# A nanobody against a cyanobacterial nuclear transport factor 2 family protein

The surface this nanobody covers is mostly β-strand, mixing polar and hydrophobic side chains, with the end of a helix and a short loop at one side. It belongs to a nuclear transport factor 2 family protein from Cyanophyceae. Every structure and outcome here is computed, and none has been tested experimentally.

Target sequence: MKSAEVVAITQPESEIERQEERRYQAMLDNDLVTLERLLGEELRYIHSNALIDSKASYIASLKAGAVQYQQIVRENVLTKVYSETAVVTGRILMTAIVRGEVRYIDNVFVNVWAKQKQGWQLIHYQPTPISR

Starting nanobody: EVQLVESGGGTVQPGGSLRLSCEVSGTTYTNYVLGWDRQAPGKQRELVATINSRGKTYYADSVKGRFAISRDKDKNTVYLEMNNLKPEDTAVYYCDVPVIDRRKFTFERSWGQGTQVTVSS

The predicted pose of the binder on its target:
């Protein structure tokens, strides 16, 4: 039986990984249109200092230039899809300008994506800072 | 290892212009964030301008509209054009390269020796 080659289609994990790349690229480009599409209305975006942004407050901070991402790299990324929910974990290094100061961010993280009418959207980001 | 050499500092009258240069050597730098800091006597070091790997620029409010950062990838050089200089711009200016080393998955940061800018009336 050769249904295996028909079944060997795009994995749902691969779709989430593409949306993750699109989101990080949009953060680096300050592409708010793309971020509006990828961020869910119930987003909780938790920063390394435990400040919590909503979708609206996160986008407002980027629009105002309060946060400007400089570099973003990840390693050890694991994506698991559970029906209409996806959980992404990994380690992330970022540099960003936050209110005129360069911040060096080294976290393990969890992202939660939910499948909405408009497609997959991020509904939760939470880091755990790595101390040196 | 990354080496940074700043140049272009000097003494200028208020309202004058200077162009600072920073030559970056020791590796290929097309993917680095490049920036300028400054430190006036008795003051804390402050970020002046950056240009990220995507070409997005940042300027401190105190210099916005007067300074322009750019890079020449062919020469591996970053520039800071400083116009309409004021006495409060007097400082040592440092080229700054905060780098993420993907192989070690860690931060590395390099500074140059600095170049003096003096704006005197």

Residues are numbered sequentially along each chain, with no antibody numbering scheme. At the start, the binder's CDR2 lies by target Asp29, Gln70 and Ile97, while CDR3 stretches over target Gln71, Val73, Leu93 and Tyr104. Mutations are always in the binder, and each variant is made from and compared with the reference, the best design so far.

## Around the target's Gln70 and Gln71

What does V99I do in CDR3? The predicted effect is positive, and this variant becomes the reference. Binder Val99 only grazes target Gln71, and the larger isoleucine has no steady target contact. The difference appears in CDR2, where Ser53 gains hydrogen bonding to the backbone of target Gln70. The benefit may therefore be indirect, through the way the loops settle.

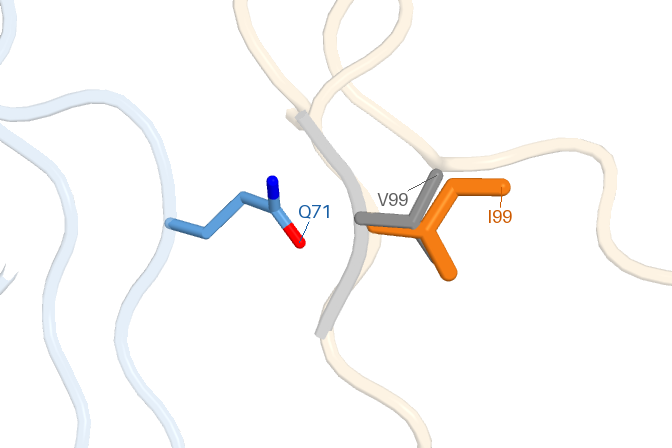
V99I beside target Gln71, with the old side chain gray, the new one orange and target residues blue. These views use one predicted model apiece and draw its polar contacts as dashes; a bond that most other predictions lack is treated as absent in the text.

How does S53P/Y58R/F105N compare? It is strongly disfavored by the calculation, which finds no reliable binding pose. In the reference, binder Ser53 bonds to target Gln70, Tyr58 rests on target Ile97, and Phe105 covers a patch including target Val73 and Leu93. Proline has no backbone NH to donate, and the other mutations trade aromatic rings for charged or polar groups. Any of these could contribute.

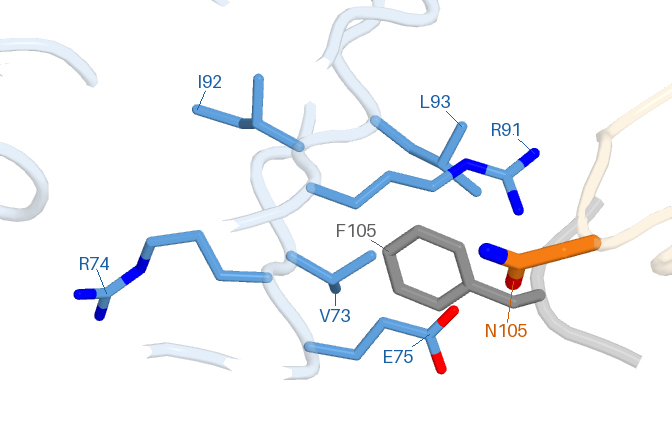
F105N laid onto the earlier pose, with target Val73, Arg91 and Leu93.

What follows from K56N in CDR2? The variant is predicted to bind more weakly. Binder Lys56 lies against target Asp29 and Asn30, whereas the shorter asparagine hydrogen-bonds to the backbone of target Leu28. Meanwhile binder Ser53 and Pro98 lose their bonds to target Gln70 and Gln71. In this setting, the new bond apparently fails to make up for those losses.

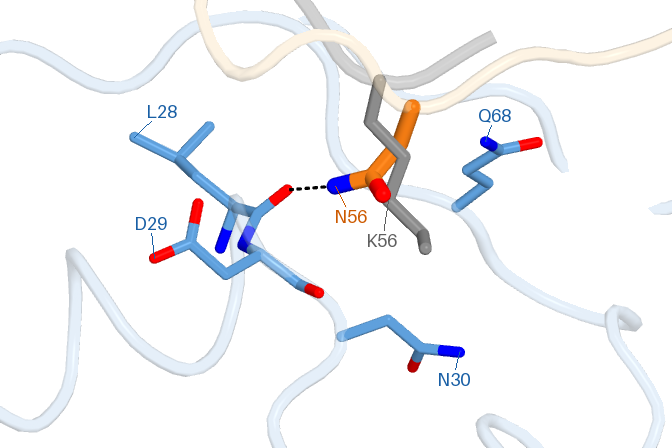
K56N with target Leu28, Asp29, Asn30 and Gln68.

How does Y58Q/I99Y fare? The predicted effect is large and negative. Binder Gln58 only brushes target Gln68 and Ile97, giving up the ring's packing on Ile97, and Tyr99 scarcely reaches target Gln71. Binder Phe107 picks up target Asp106, but Thr50 and Asn52 lose their hold on target Tyr69 and Gln70. CDR2 seems to loosen, though either mutation could be responsible.

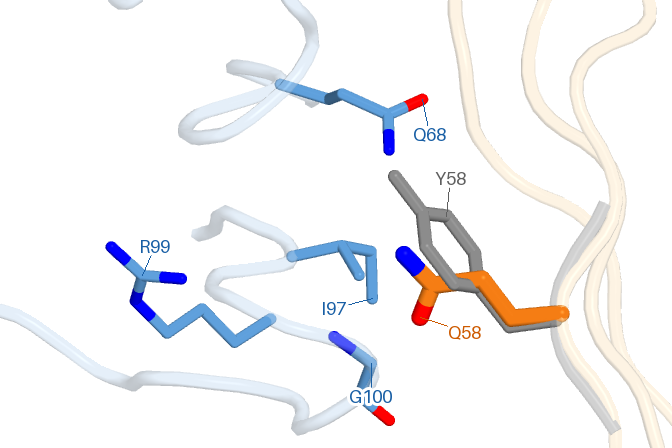
Y58Q near target Gln68 and Ile97, with the old binder laid onto the new pose.

## The flanks at the target's Tyr104 and Asp29

What happens when R109E reverses a charge in CDR3? The calculation disfavors it. Like the arginine, the glutamate hydrogen-bonds to target Tyr104 and lies against it, so the local contacts do not explain the result. The losses are farther off, where binder Ser53 and Pro98 no longer bond to target Gln70 and Gln71.

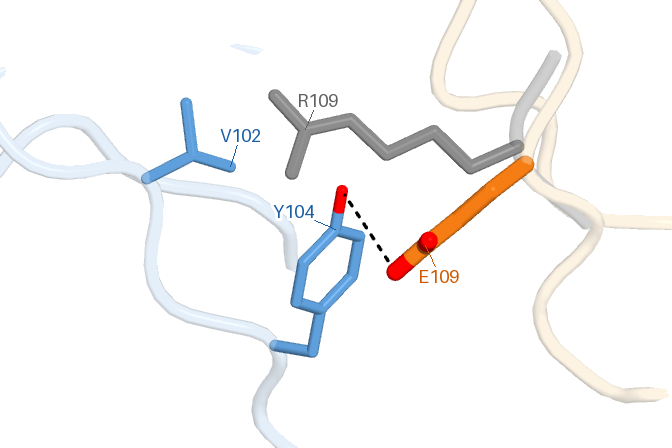
R109E with target Val102 and Tyr104.

What is the effect of S53N/R54L/K56D? It is strongly negative in the prediction, and no dependable pose emerges. In the reference, binder Ser53 bonds to target Gln70, Arg54 bonds to target Gln25 and forms a salt bridge with Asp29, and Lys56 also lies against Asp29. The variant removes both positive charges and adds a negative one near that acidic residue, a plausible but unseparated cause.

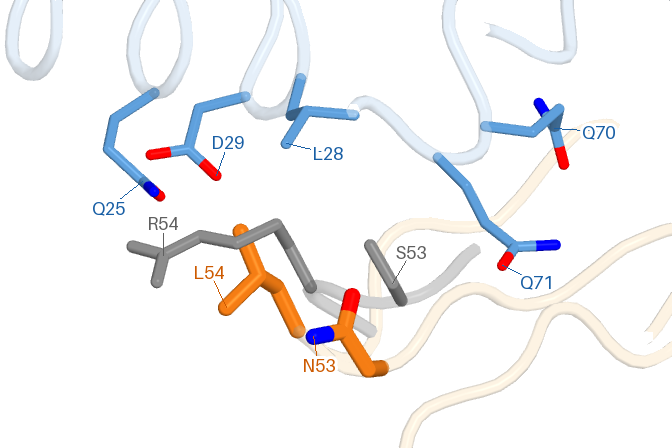
R54L and S53N laid onto the earlier pose, with target Gln25, Asp29 and Gln70.

And K56R/R109E together? The pair is favored by the calculation and becomes the reference. Binder Arg56 lies against target Asn30 and Gln68, where lysine met Asp29 and Asn30. Glu109 keeps the hydrogen bond to target Tyr104, although binder Pro98 loses its backbone bond to target Gln71. Since R109E alone is disfavored, K56R makes the difference in this background, perhaps through its longer reach toward Gln68.

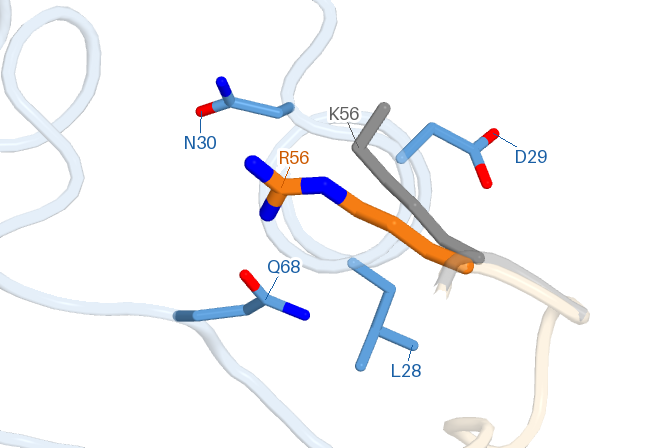
K56R with target Leu28, Asp29, Asn30 and Gln68.

## CDR3 across the strands

What does P98R/K104T/T106R do? It is predicted to bind much more tightly, and all three mutations are carried into a new reference. Binder Pro98 only skims target Gln71 and Tyr104. Arg98 hydrogen-bonds to target Gln70, makes a backbone bond to Gln71, and lies against target Val102 and Tyr104. Binder position 104 has no steady contact before or after, and position 106 still just brushes target Leu93.

Elsewhere, binder Asn31 gains a bond to target Gln71 and Arg56 to the backbone of target Leu28. Binder Asn52 shifts its bonding from target Leu28 and Tyr69 to Gln70, and Thr50 leaves target Ile97. The contacts point toward Arg98, but this variant cannot apportion the credit.

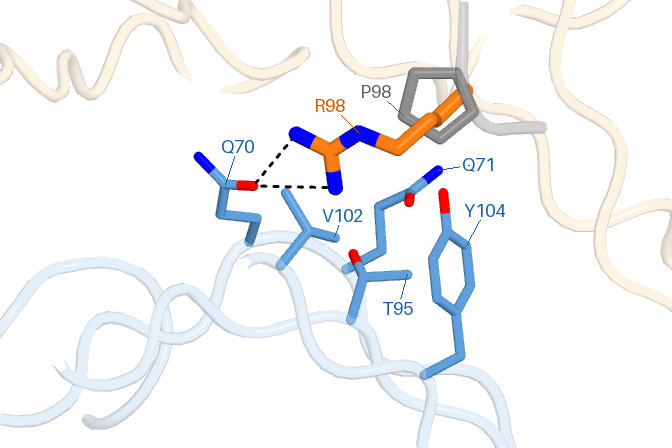
P98R with target Gln70, Gln71, Val102 and Tyr104.

Does R102K alter the picture? The predicted effect is neutral, and the reference stays. Both binder side chains rest on target Val73, probably through the hydrocarbon stem that arginine and lysine share.

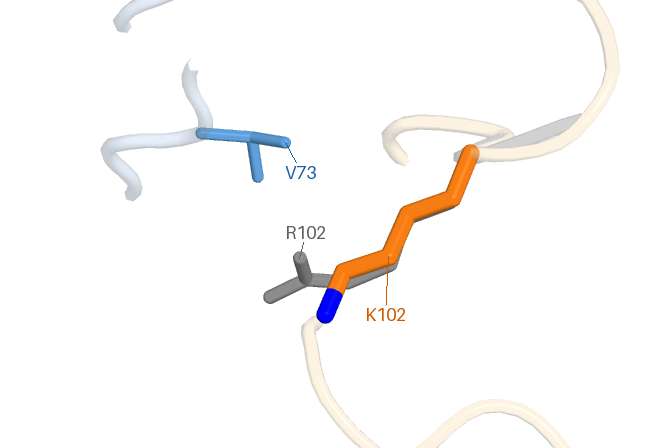
R102K beside target Val73.

What about T50H/I100L/F107W? The calculation rates it about level with the reference, so it is not adopted. Binder His50 keeps the hydrogen bond to target Gln70, and Leu100 keeps the packing on target Gln71, Val73 and Leu93. Trp107 covers much the same patch as phenylalanine, without target Ile105, while binder Arg98 adds bonds to target Gln71 and Thr95. Each replacement seems to preserve its predecessor's role, and the extra bonds bring no net gain.

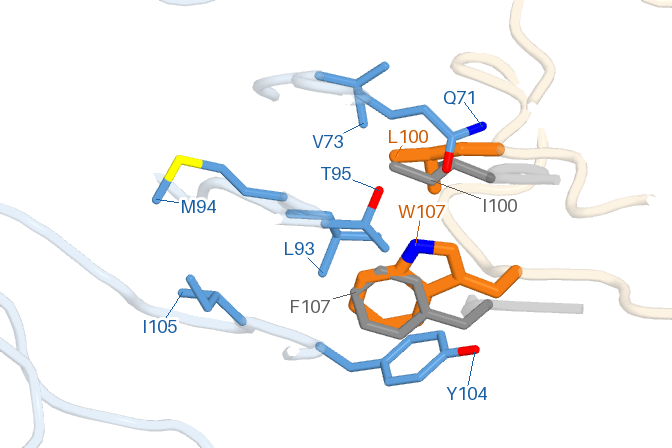
F107W and I100L with target Val73, Leu93, Thr95 and Tyr104.

## CDR2 and CDR3 side by side

How does R54Q/R56S/E109I fare? Weaker binding is predicted. Binder Gln54 loses the salt bridge to target Asp29, and Ser56 merely grazes target Leu28, whose backbone the arginine bonded. Ile109 touches target Tyr104 but cannot hydrogen-bond through its side chain. New packing by binder Leu47 and Phe105, on target Val102 and Ile92, apparently does not offset these polar losses.

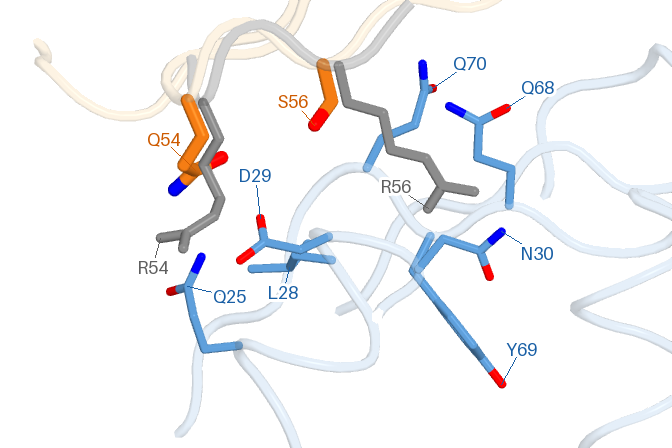
R56S and R54Q with target Leu28, Asp29, Asn30 and Gln68.

What comes of R98G/I99V/F107L? The calculation disfavors it heavily. Binder Gly98 retains the backbone bond to target Gln71 but has no side chain to reach target Gln70, Val102 or Tyr104. Leu107 keeps target Thr95 and Tyr104 while losing Leu93, Met94 and Ile105. Binder position 99 remains marginal, and Asn31 loses its bond to target Gln71. Smaller side chains probably leave the strands poorly covered, though the individual costs are unknown.

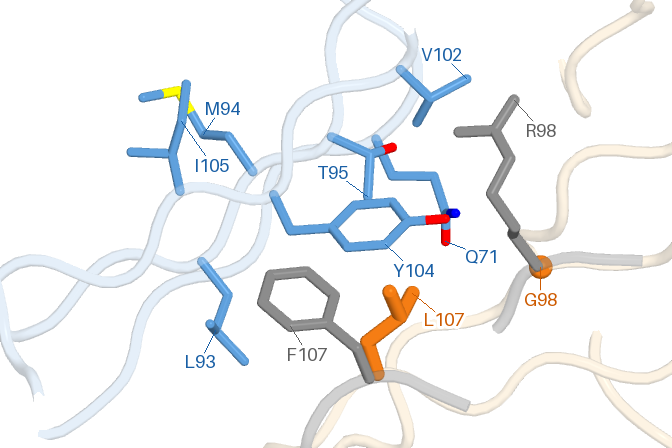
F107L and R98G with target Gln71, Leu93, Met94 and Tyr104.

Where does R56Q/Y58S stand? It is predicted to bind far more weakly. Binder Gln56 still bonds to the backbone of target Leu28 but no longer lies against Asp29, Asn30 and Gln68. Ser58 hardly reaches target Ile97, and binder Leu47 moves from Ile97 to target Val102. Uncovering that hydrophobic isoleucine is a plausible cost, but the two mutations are not separated.

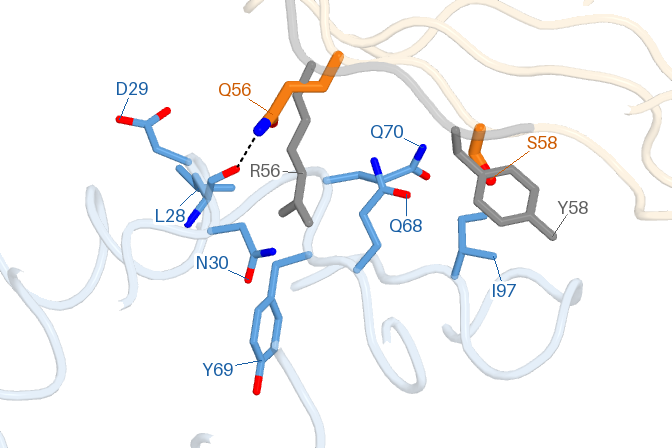
R56Q and Y58S with target Leu28, Gln68 and Ile97.

What does R56N do by itself? Predicted binding is essentially unchanged, and the reference keeps arginine. Binder Asn56 preserves the bond to the backbone of target Leu28 and replaces arginine's packing with a hydrogen bond to target Asp29. Asparagine is disfavored against lysine in the earlier reference, where it lacks that Asp29 bond, so its value seems to depend on the surrounding design.

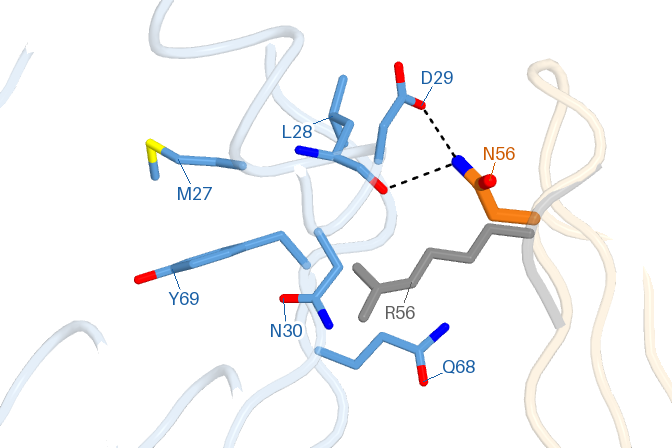
R56N with target Leu28, Asp29 and Asn30.

How does Y58I/F105V/F107Y compare? The predicted effect is sharply negative. Binder Ile58 contacts target Gln68, Gln70 and Ile97, but its neighbors Arg56 and Thr57 lose Gln68. Val105 keeps only target Arg91 and Leu93 from phenylalanine's patch. Tyr107 retains most of its packing and adds bonds to the backbones of target Met94 and Ile105. New contacts evidently need not mean a better fit, and these do not single out a cause.

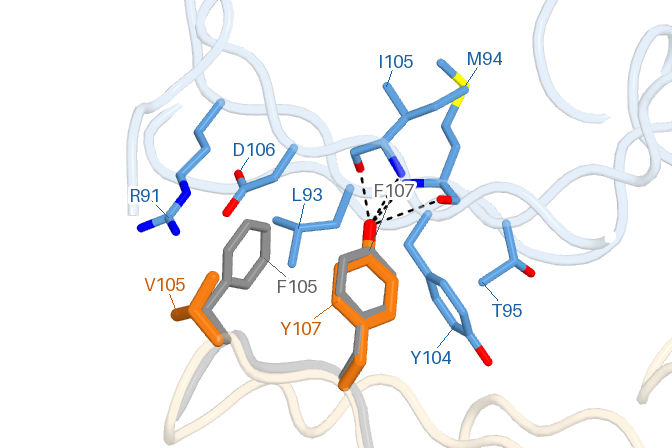
F107Y and F105V with target Arg91, Leu93, Met94 and Ile105.

## Along the target's Leu93 and Val102

What happens with F105V alone? The calculation shows no clear preference, and the reference is retained. Binder Val105 gives up target Val73 and Arg74, keeps Glu75, Arg91 and Leu93, and adds a backbone bond to Arg91. A ring thus appears dispensable here, and the preceding variant's drop probably involves Y58I, F107Y or the combination.

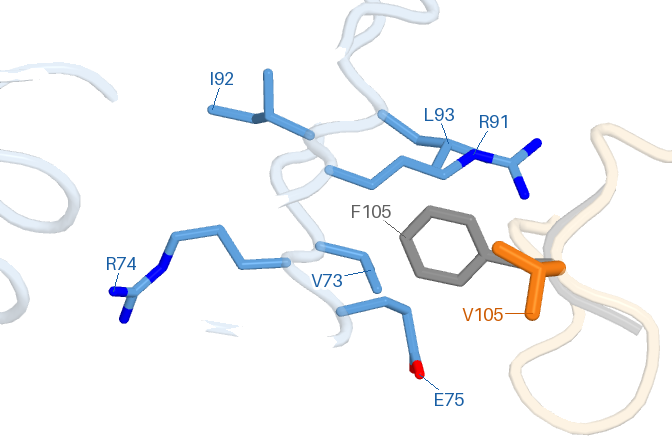
F105V with target Val73, Glu75, Arg91 and Leu93.

What is the effect of R98M? Predicted binding is much weaker. Methionine is long and flexible like arginine but lacks its charged, hydrogen-bonding tip. It keeps only target Val102, losing the bonds to Gln70 and Gln71 and the packing on Tyr104, while binder Phe107 loses target Thr95. This single mutation shows that Arg98 matters in the model, probably because it combines reach with polar bonding.

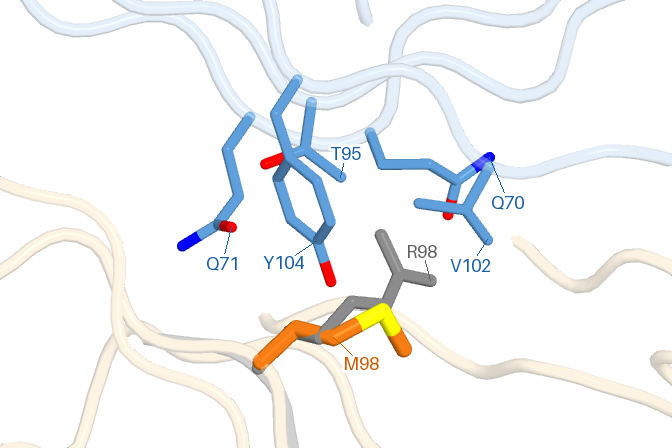
R98M with target Gln70, Gln71, Val102 and Tyr104.

How does F105Y fare? The predicted effect is negligible, so phenylalanine stays. Binder Tyr105 lies on target Val73, Glu75 and Leu93 and makes a backbone bond to Arg91, while binder Ile100 gains target Met94. As with valine, continued contact with Leu93 and Glu75 may be enough.

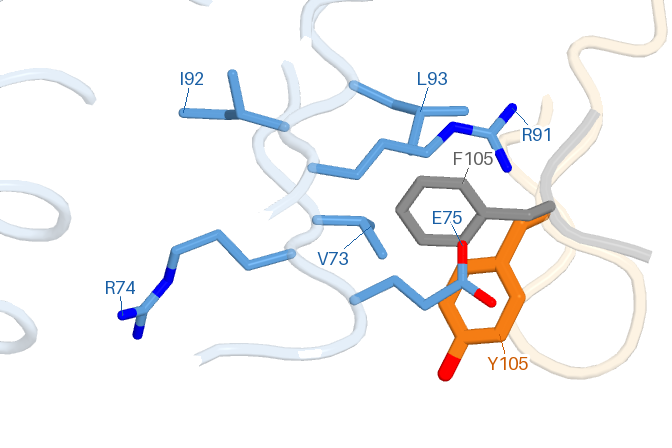
F105Y with target Val73, Glu75, Arg91 and Leu93.

## What the target wants from a binder

The best design carries K56R/P98R/V99I/K104T/T106R/R109E. It is predicted to bind much more tightly than the starting nanobody, with a confidently modelled interface.

Final nanobody: EVQLVESGGGTVQPGGSLRLSCEVSGTTYTNYVLGWDRQAPGKQRELVATINSRGRTYYADSVKGRFAISRDKDKNTVYLEMNNLKPEDTAVYYCDVRIIDRRTFRFEESWGQGTQVTVSS

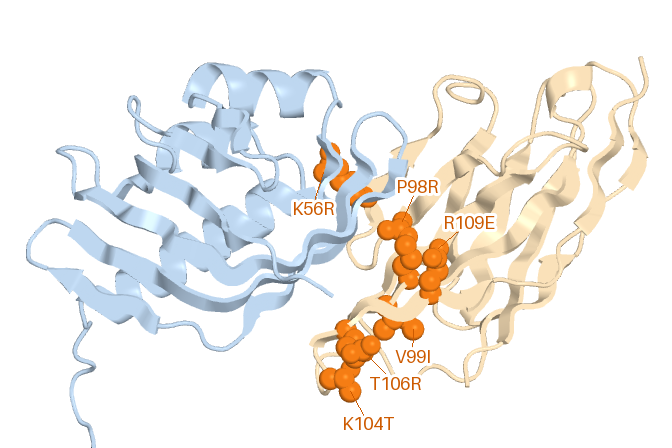
The final complex, with the target pale blue, the binder pale orange and side chains that differ from the start as orange spheres.

The predictions favor hydrogen bonding to the target's Gln70 and Gln71, supplied by binder Asn31, Thr50, Asn52 and Arg98. Arginine at 98, which also reaches target Val102 and Tyr104, is the best-supported requirement. Toward target Leu28 and Asp29, they favor a salt bridge from binder Arg54, judging from combined mutations, and a hydrogen-bonding arginine or asparagine at 56.

Over the target's Val73, Leu93 and Met94, the calculation favors hydrophobic cover, with isoleucine or leucine at binder position 100 and phenylalanine or tryptophan at 107. Binder position 105 accepts phenylalanine, tyrosine or valine, and 102 takes either arginine or lysine. Tyr58 on target Ile97 looks worth keeping, since every variant replacing it is strongly disfavored, although none changes it alone.

The predictions argue against methionine at binder position 98. Less directly, they also argue against shrinking positions 98 and 107 together, stripping both positive charges from beside target Asp29, and loosening CDR2's hold on target Gln68 through Gln70.